Interviewer: The target is a DUF6894 domain-containing protein from Mesorhizobium alhagi: MGQRRFGAMAKYYFDVRDNDVVYPDEDGMEQSSLANVRAEAIQTLAEYVRSTLRDETRHTLRVDVHDEDSRPVLHAVMVFEVEISGPAASGYSQ

The starting nanobody, numbered sequentially, is: QVQLVESGGGLVQAGGSLRLSCAASGSTSMIFLRGWYRQAPGKQRELVAAINLRGDIDYADSVKGRFTLSRDNAKNTVYLQMNSLKPEDTAVYYCNVRKRRDYWGQGTQVTVSS

A model of the two together, with the target as the first chain:
């Protein structure tokens, strides 16, 4: 009756890195599959961008996922930047 | 899970001040956004003020210069200082935190009499 590998929840930790700044996930989240872990990692980065980024500088964003034994599971990387182009870049028009 | 405790609402005359507070407990690491929304009768819930993980603060245009959001990380608490209150500020004010999803307080009524 060792069914833990079918539908068993395990706890994962989603540490966010924004360039040189690290935001550790001290609470973690239970997930039932690697696909759910991947989806949660993507959502974590998307929400960080939406809620936090305000400037035009380049951000290399990374989430590193580890399990309860601190073993690496996966990571996701997103590069974010805004470049202003053409006449708007200088404010010359006014 | 995140639990939110709101306080500080009430009745005040126009021109007066109130201070709202919202304490978070439970799983409070990695909160990306904390703040306040409000909803007046018959209107949509709208952002009032929010502070992100880096400490940047966004205000609704209608409250800029009158309301100040601040936080005390040691207490997992955010505060909304509301000065120069107007009757159009009358609404239910909801504490919000966004971790991987939104968590909402039950709301606190603010009523500004003219």
């Amino acid at each position: 009756m060792g069914q833990r590998r079918f539908g068993a929840m395990a706890k994962y930790y989603f540490d966010v890195r924004d360039n040189d700044v690290v935001y550790p996930d001290e609470d973690g989240m239970e997930q039932s599959s690697l696909a759910n872990v991947r989806a949660e990692a993507i959502q974590t980065l998307a929400e960080y961008v939406r809620s936090t980024l305000r400037d035009e500088t380049r951000h290399t964003l990374r989430v590193d996922v580890h399990d309860e034994d601190s073993r690496p599971v996966l990571h996701a990387v997103m590069v974010f930047e805004v470049e202003i182009s053409g006449p708007a870049a200088s404010g010359y028009s006014q | 899970q995140v639990q939110l405790v709101e306080s500080g609402g009430g009745l005040v005359q126009a021109g007066g001040s109130l201070r709202l507070s919202c304490a978070a407990s439970g799983s409070t690491s990695m909160i990306f956004l904390r703040g306040w929304y409000r909803q007046a009768p018959g209107k949509q819930r709208e952002l009032v003020a929010a502070i992100n993980l880096r400490g940047d603060i966004d205000y609704a245009d209608s409250v800029k210069g009158r309301f100040t959001l601040s936080r005390d990380n040691a207490k997992n608490t955010v505060y909304l200082q509301m000065n120069s209150l107007k009757p159009e500020d009358t609404a239910v004010y909801y504490c919000n935190v966004r971790k991987r999803r939104d968590y909402w307080g039950q709301g606190t009524q603010v009523t500004v009499s003219s």

Designer: Nothing here is measured; every structure and every effect on binding is a model's prediction.

Interviewer: How's binding affected by L53A/R100N?

Designer: Very negatively, in the prediction. The binder's Leu53, in CDR2, rests against target Tyr23 and Tyr48. Its Arg100, in CDR3, forms salt bridges with target Asp25 and Glu40 and touches Met29. The variant has no reliable pose. Less hydrophobic bulk and a missing positive charge could each be responsible.

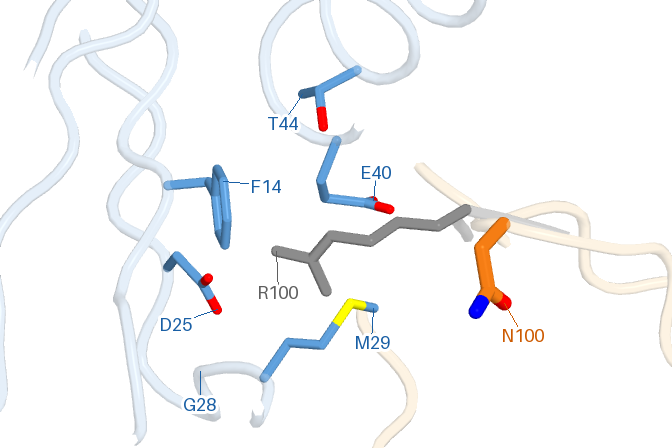
R100N overlaid on the starting pose near target Asp25, Met29 and Glu40, with the old side chain gray, the new one orange and target residues blue. Throughout, dashed lines are the polar contacts of just the one model drawn; only those that persist from model to model count as bonds in the text.

Interviewer: How does D58Y look for binding?

Designer: Unremarkable, with predicted binding about the same. The binder's Asp58, in CDR2, forms a salt bridge with Arg54 in a target loop. Tyrosine lies against that arginine instead, so packing may make up for the lost charge pair. The starting design stays the current lead.

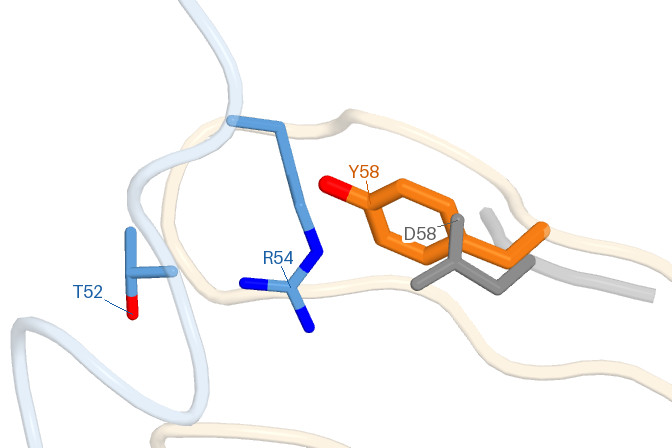
D58Y beside target Thr52 and Arg54.

Interviewer: Predict the consequence of M30L for target engagement.

Designer: Probably stronger engagement. In CDR1, Met30 touches target Val16, Tyr23, Pro24 and Asp25. Leucine keeps all but Pro24, while binder Asn52 loses a hydrogen bond to the backbone of target Thr52. The contacts alone don't explain the gain, though a less flexible hydrophobic side chain may settle more easily against the valine and tyrosine. This becomes the current lead.

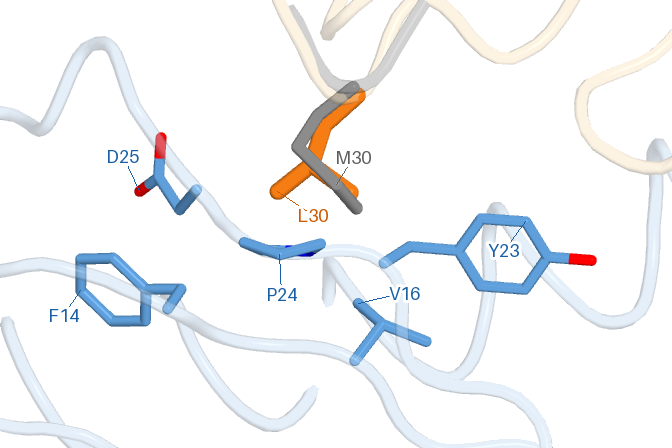
M30L among target Val16, Tyr23, Pro24 and Asp25.

Interviewer: How would F32D change the interaction with the target?

Designer: It is predicted to weaken it severely, leaving no dependable pose. The ring of Phe32, in CDR1, lies against Glu47 and Tyr48 on the target's helix. Aspartate removes that broad surface and brings a negative charge near the glutamate, both plausible reasons for the loss.

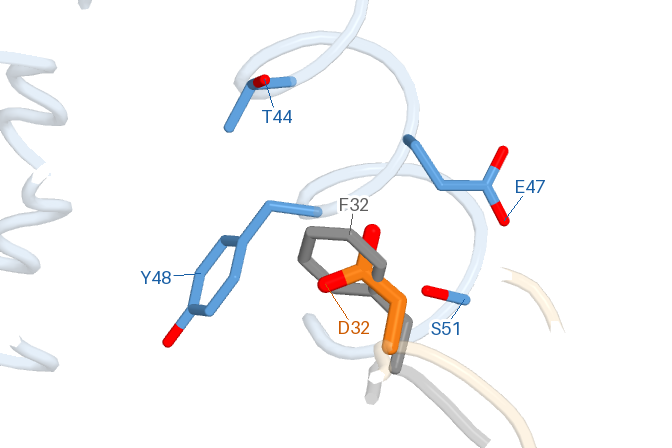
F32D near target Thr44, Glu47 and Tyr48.

Interviewer: Does the L33P/R100L variant represent an improvement in binding to the target?

Designer: No, a large predicted regression. In the current lead, CDR1's Leu33 touches target Ser51, while binder Arg100 pairs with target Glu40 and hydrogen-bonds to Thr44. The variant can't be placed with confidence. Leucine can make neither polar interaction, and proline may distort CDR1, but the two effects can't be separated.

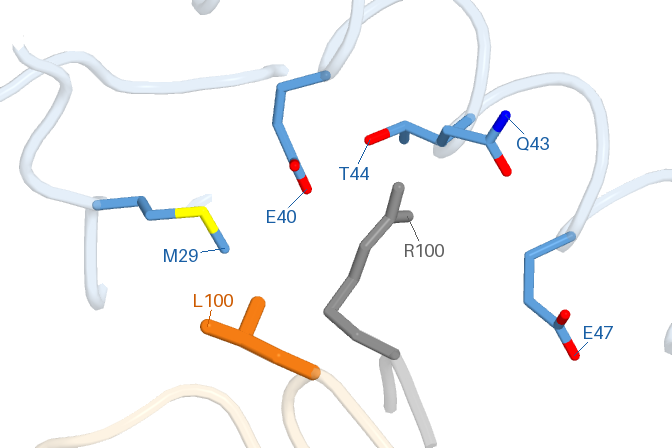
R100L overlaid on the current lead's pose near target Met29, Glu40 and Thr44.

Interviewer: What does R54N/D56P do to binding?

Designer: The model expects it to suffer badly, and finds no convincing pose. The binder's own Arg54, in CDR2, lies against target Thr52 and pairs with Asp55. Binder Asp56 only grazes the target. Asparagine gives up reach and charge, while proline could bend CDR2 out of shape.

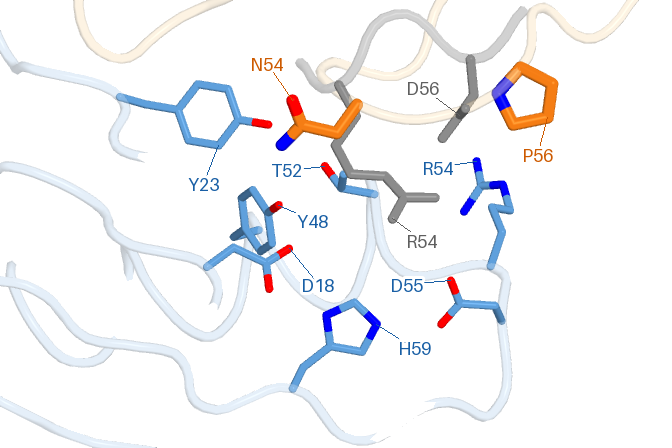
R54N/D56P overlaid on the current lead's pose near target Thr52, Arg54 and Asp55.

Interviewer: How does T28V/L30G look for binding?

Designer: Very poor; predicted binding deteriorates sharply. Binder Thr28 hydrogen-bonds to target Asp27, but valine, with no hydroxyl, holds no lasting contact. Glycine abandons Leu30's packing on target Val16, Tyr23 and Asp25, merely brushing Pro24. Binder Ser29, Leu33 and Arg98 also lose contacts, suggesting a wider loosening that a new salt bridge from binder Arg101 to target Glu40 doesn't offset.

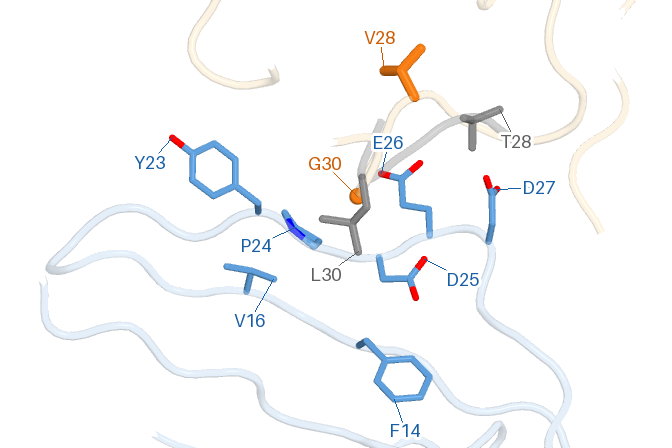
T28V/L30G near target Val16, Tyr23, Pro24, Asp25 and Asp27.

Interviewer: Predict the consequence of S27T/R54Q for target engagement.

Designer: Probably far weaker engagement, without a trustworthy pose. CDR1's Ser27 hydrogen-bonds to target Asp27; threonine keeps the hydroxyl but adds a methyl. Glutamine removes the charge that binder Arg54 offers target Asp55. Both variants that neutralize position 54 fare badly, which hints that charge matters there, although each carries another substitution.

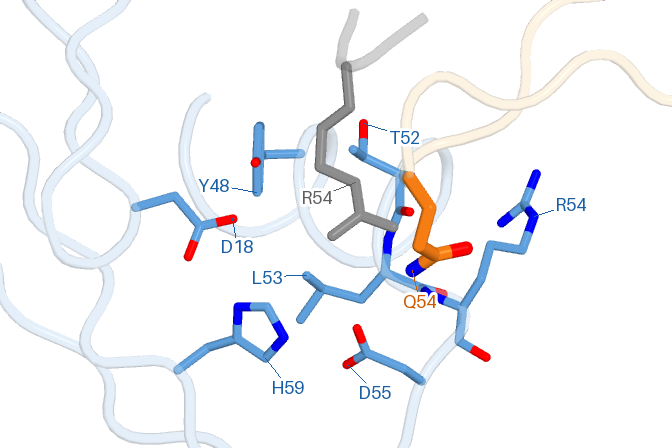
R54Q overlaid on the current lead's pose near target Thr52, Leu53 and Asp55.

Interviewer: How would F32L/L53S change the interaction?

Designer: It would greatly weaken it, according to the model. Leucine at binder position 32 still reaches target Glu47 and Tyr48, but serine at 53 hardly meets Tyr23 and Tyr48, where leucine packed. Binder Asn52 also shifts its hydrogen bond from the backbone of target Ser51 to Thr52. A small polar residue probably covers those tyrosines poorly, though losing the phenyl ring may count too.

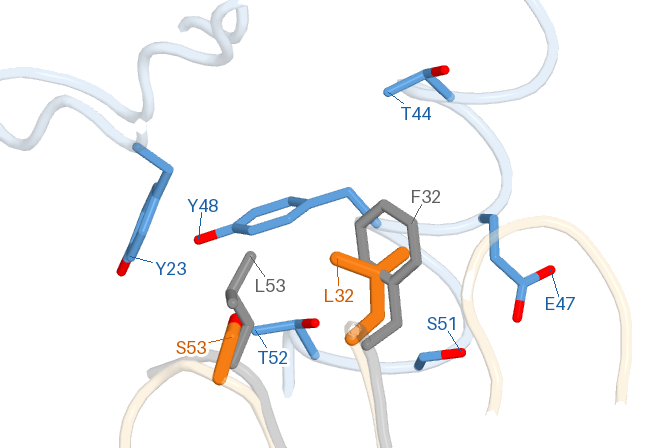
F32L/L53S near target Tyr23, Glu47, Tyr48 and Thr52.

Interviewer: Is the L53I variant an improvement in binding?

Designer: Yes, a predicted improvement. Isoleucine keeps target Tyr23 and trades Tyr48 for Thr52. Binder Phe32 now reaches target Thr44, and binder Asn52 hydrogen-bonds to the Thr52 backbone, though binder Leu33 slips away from Ser51. Branching nearer the backbone may seat CDR2 better without sacrificing hydrophobic bulk. L53I joins M30L in the current lead.

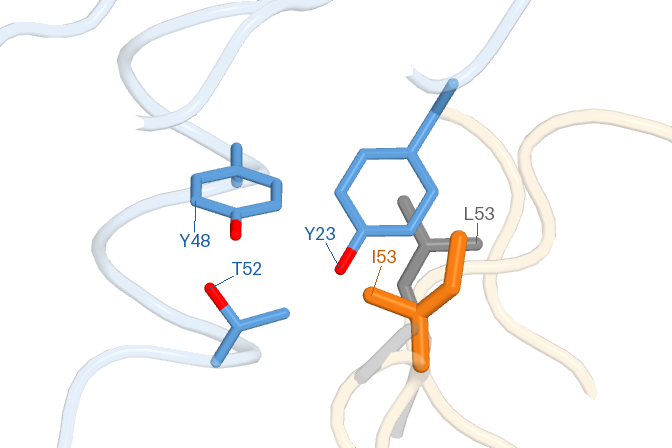
L53I among target Tyr23, Tyr48 and Thr52.

Interviewer: How's binding affected by D56K?

Designer: It isn't, really, in the prediction. Binder Asp56 rests against target Arg54, whereas lysine finds no steady partner. Elsewhere, binder Ser27 and Thr28 gain hydrogen bonds to target Asp27, and binder Arg100 gains a backbone one to Gln43. Tolerating a charge reversal suggests that position 56 contributes little. The current lead stands.

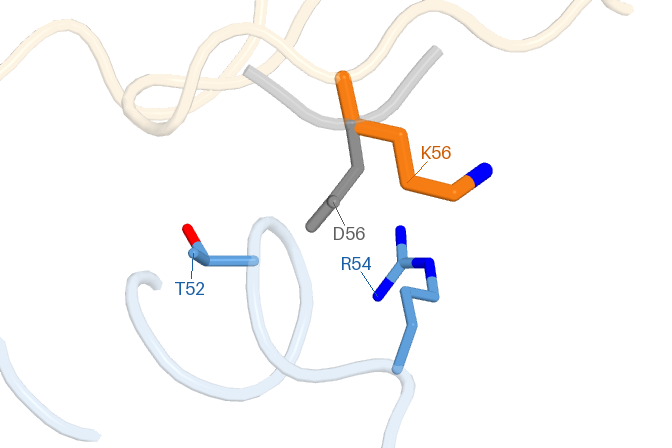
D56K beside target Thr52 and Arg54.

Interviewer: How does S29E/F32I look for binding?

Designer: Poor; computed binding falls steeply and the pose becomes uncertain. CDR1's Ser29 hydrogen-bonds to target Asp27 and the backbone of Glu26, so glutamate would push a larger, negative side chain into an acidic loop. Isoleucine also lacks the flat ring that binder Phe32 lays against target Thr44, Glu47 and Tyr48. Either could be costly.

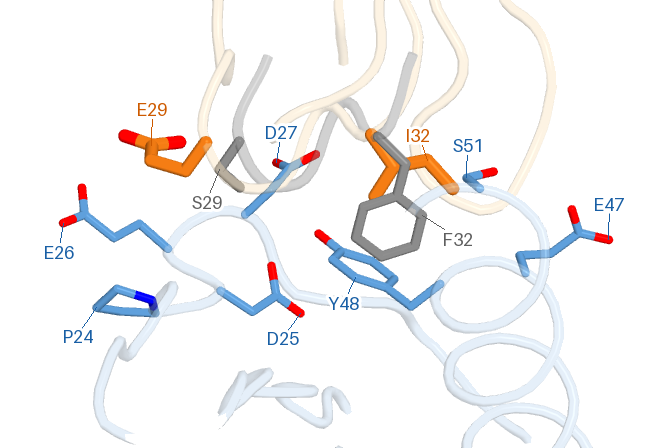
S29E/F32I near target Glu26, Asp27, Glu47 and Tyr48.

Interviewer: Predict the consequence of L33R/D102E for target engagement.

Designer: Probably stronger engagement. Binder Leu33 only skims target Ser51, while arginine packs against it. In CDR3, Asp102 has no stable contact, but glutamate, one carbon longer, forms a salt bridge with Arg50 on the target's helix. Binder Arg100 adds contacts with target Gln43 and Thr44, while binder Arg98 loses its pairing with Glu47. Extra reach may help at both positions, though neither can be credited alone. Both enter the current lead.

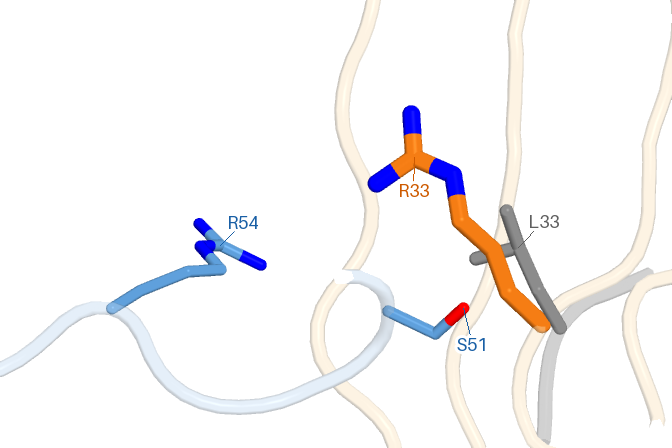
L33R near target Ser51 and Arg54.

Interviewer: How would R54K change the interaction with the target?

Designer: It likely wouldn't change it. Binder Arg54 packs against target Thr52 and Leu53 and pairs with Asp55. Lysine makes only faint contacts, including with target Asp18, Thr52 and Leu53. That particular salt bridge therefore seems dispensable, although positive charge near these acidic residues may still help. The current lead keeps arginine.

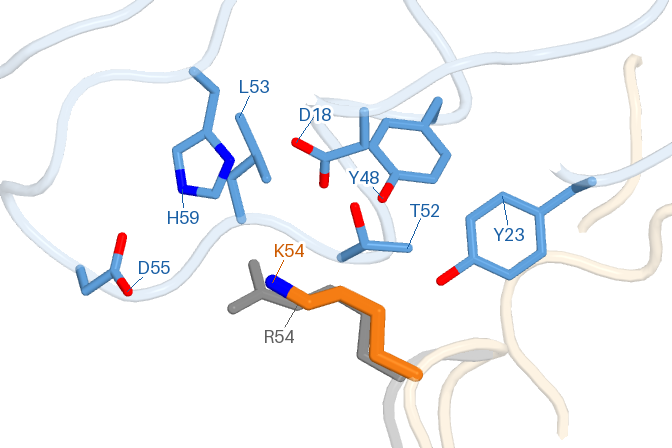
R54K near target Asp18, Thr52, Leu53 and Asp55.

Interviewer: Does S27G/I57P represent an improvement in binding?

Designer: No; predicted binding is neither better nor worse. Glycine loosens binder Ser27's contact with target Asp27, and proline drops the slight touch of CDR2's Ile57 on target Arg54. Binder Asp58 loses its salt bridge, while binder Ile53 gains target Tyr48. These changes may be minor or may cancel, and neither substitution is kept.

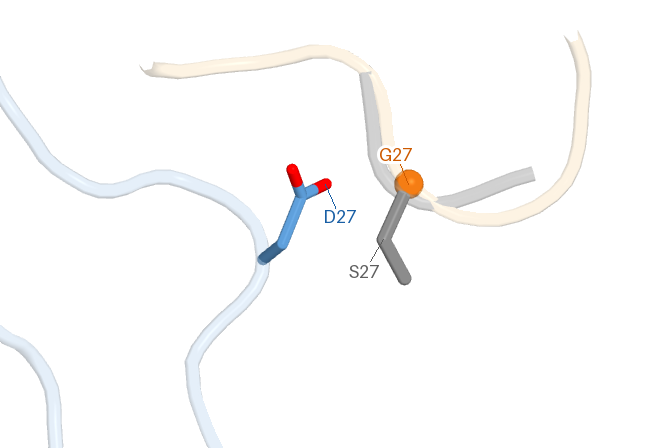
S27G beside target Asp27.

Interviewer: How's binding affected by L30N/I53L?

Designer: Negatively, the model predicts. Asparagine at binder position 30 hydrogen-bonds to the backbone of target Tyr23 and Pro24, but of leucine's packing on Val16, Tyr23, Pro24 and Asp25, only Tyr23 remains. Leucine at 53 touches target Tyr23 as isoleucine does, yet reverses an earlier gain. The hydrogen bonds apparently don't compensate for these changes, so the current lead holds.

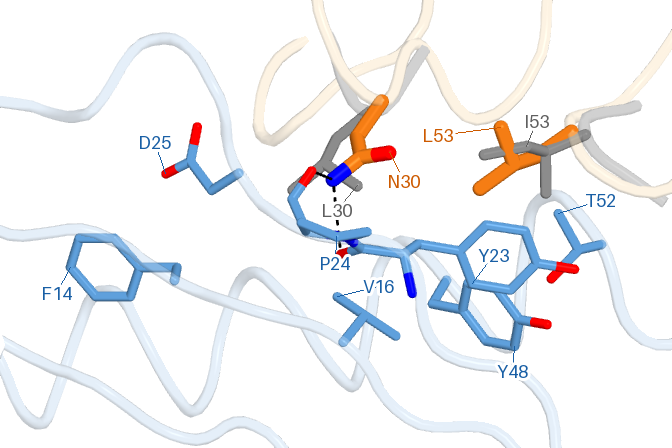
L30N/I53L near target Val16, Tyr23, Pro24 and Tyr48.

Interviewer: Which design comes out best overall?

Designer: The one carrying M30L/L33R/L53I/D102E, which has a confidently modelled interface and is predicted to bind far better than the start: QVQLVESGGGLVQAGGSLRLSCAASGSTSLIFRRGWYRQAPGKQRELVAAINIRGDIDYADSVKGRFTLSRDNAKNTVYLQMNSLKPEDTAVYYCNVRKRREYWGQGTQVTVSS

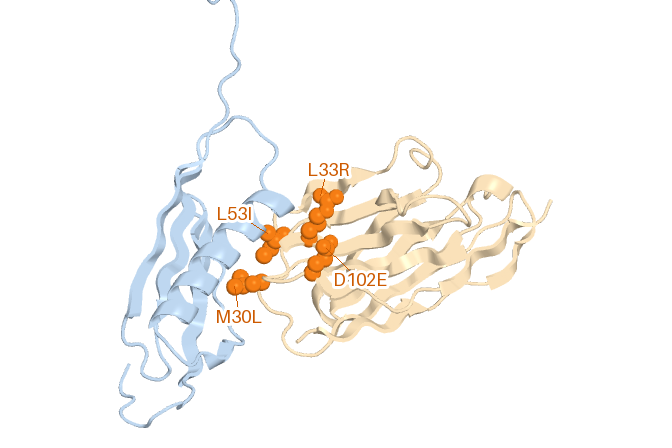
The final complex, with the target pale blue, the binder pale orange and the side chains that differ from the start as orange spheres.

Interviewer: What does this target want from a binder?

Designer: The predictions favor a hydrophobic center on the target's Val16, Tyr23 and Tyr48, supplied by binder Leu30, Phe32 and Ile53. Shape seems to count, since modest swaps at 30 and 53 each help alone.

Around that center, they favor complementary polar groups. Binder Thr28 and Ser29 hydrogen-bond to the target's acidic loop, and binder Lys99, Arg100 and Arg101 pair with target Asp27, Asp25 and Glu40, respectively. Binder Arg33 on target Ser51 and binder Glu102 on target Arg50 are favored as a pair. Binder position 54 takes arginine or lysine, while 27 and 56 through 58 tolerate some change.

The clearest thing to avoid is aspartate at binder position 32. Small or polar residues at 30 and 53, glutamate at 29, proline at 33 or 56, and loss of positive charge at 54 or 100 also look risky, though that evidence comes only from paired substitutions.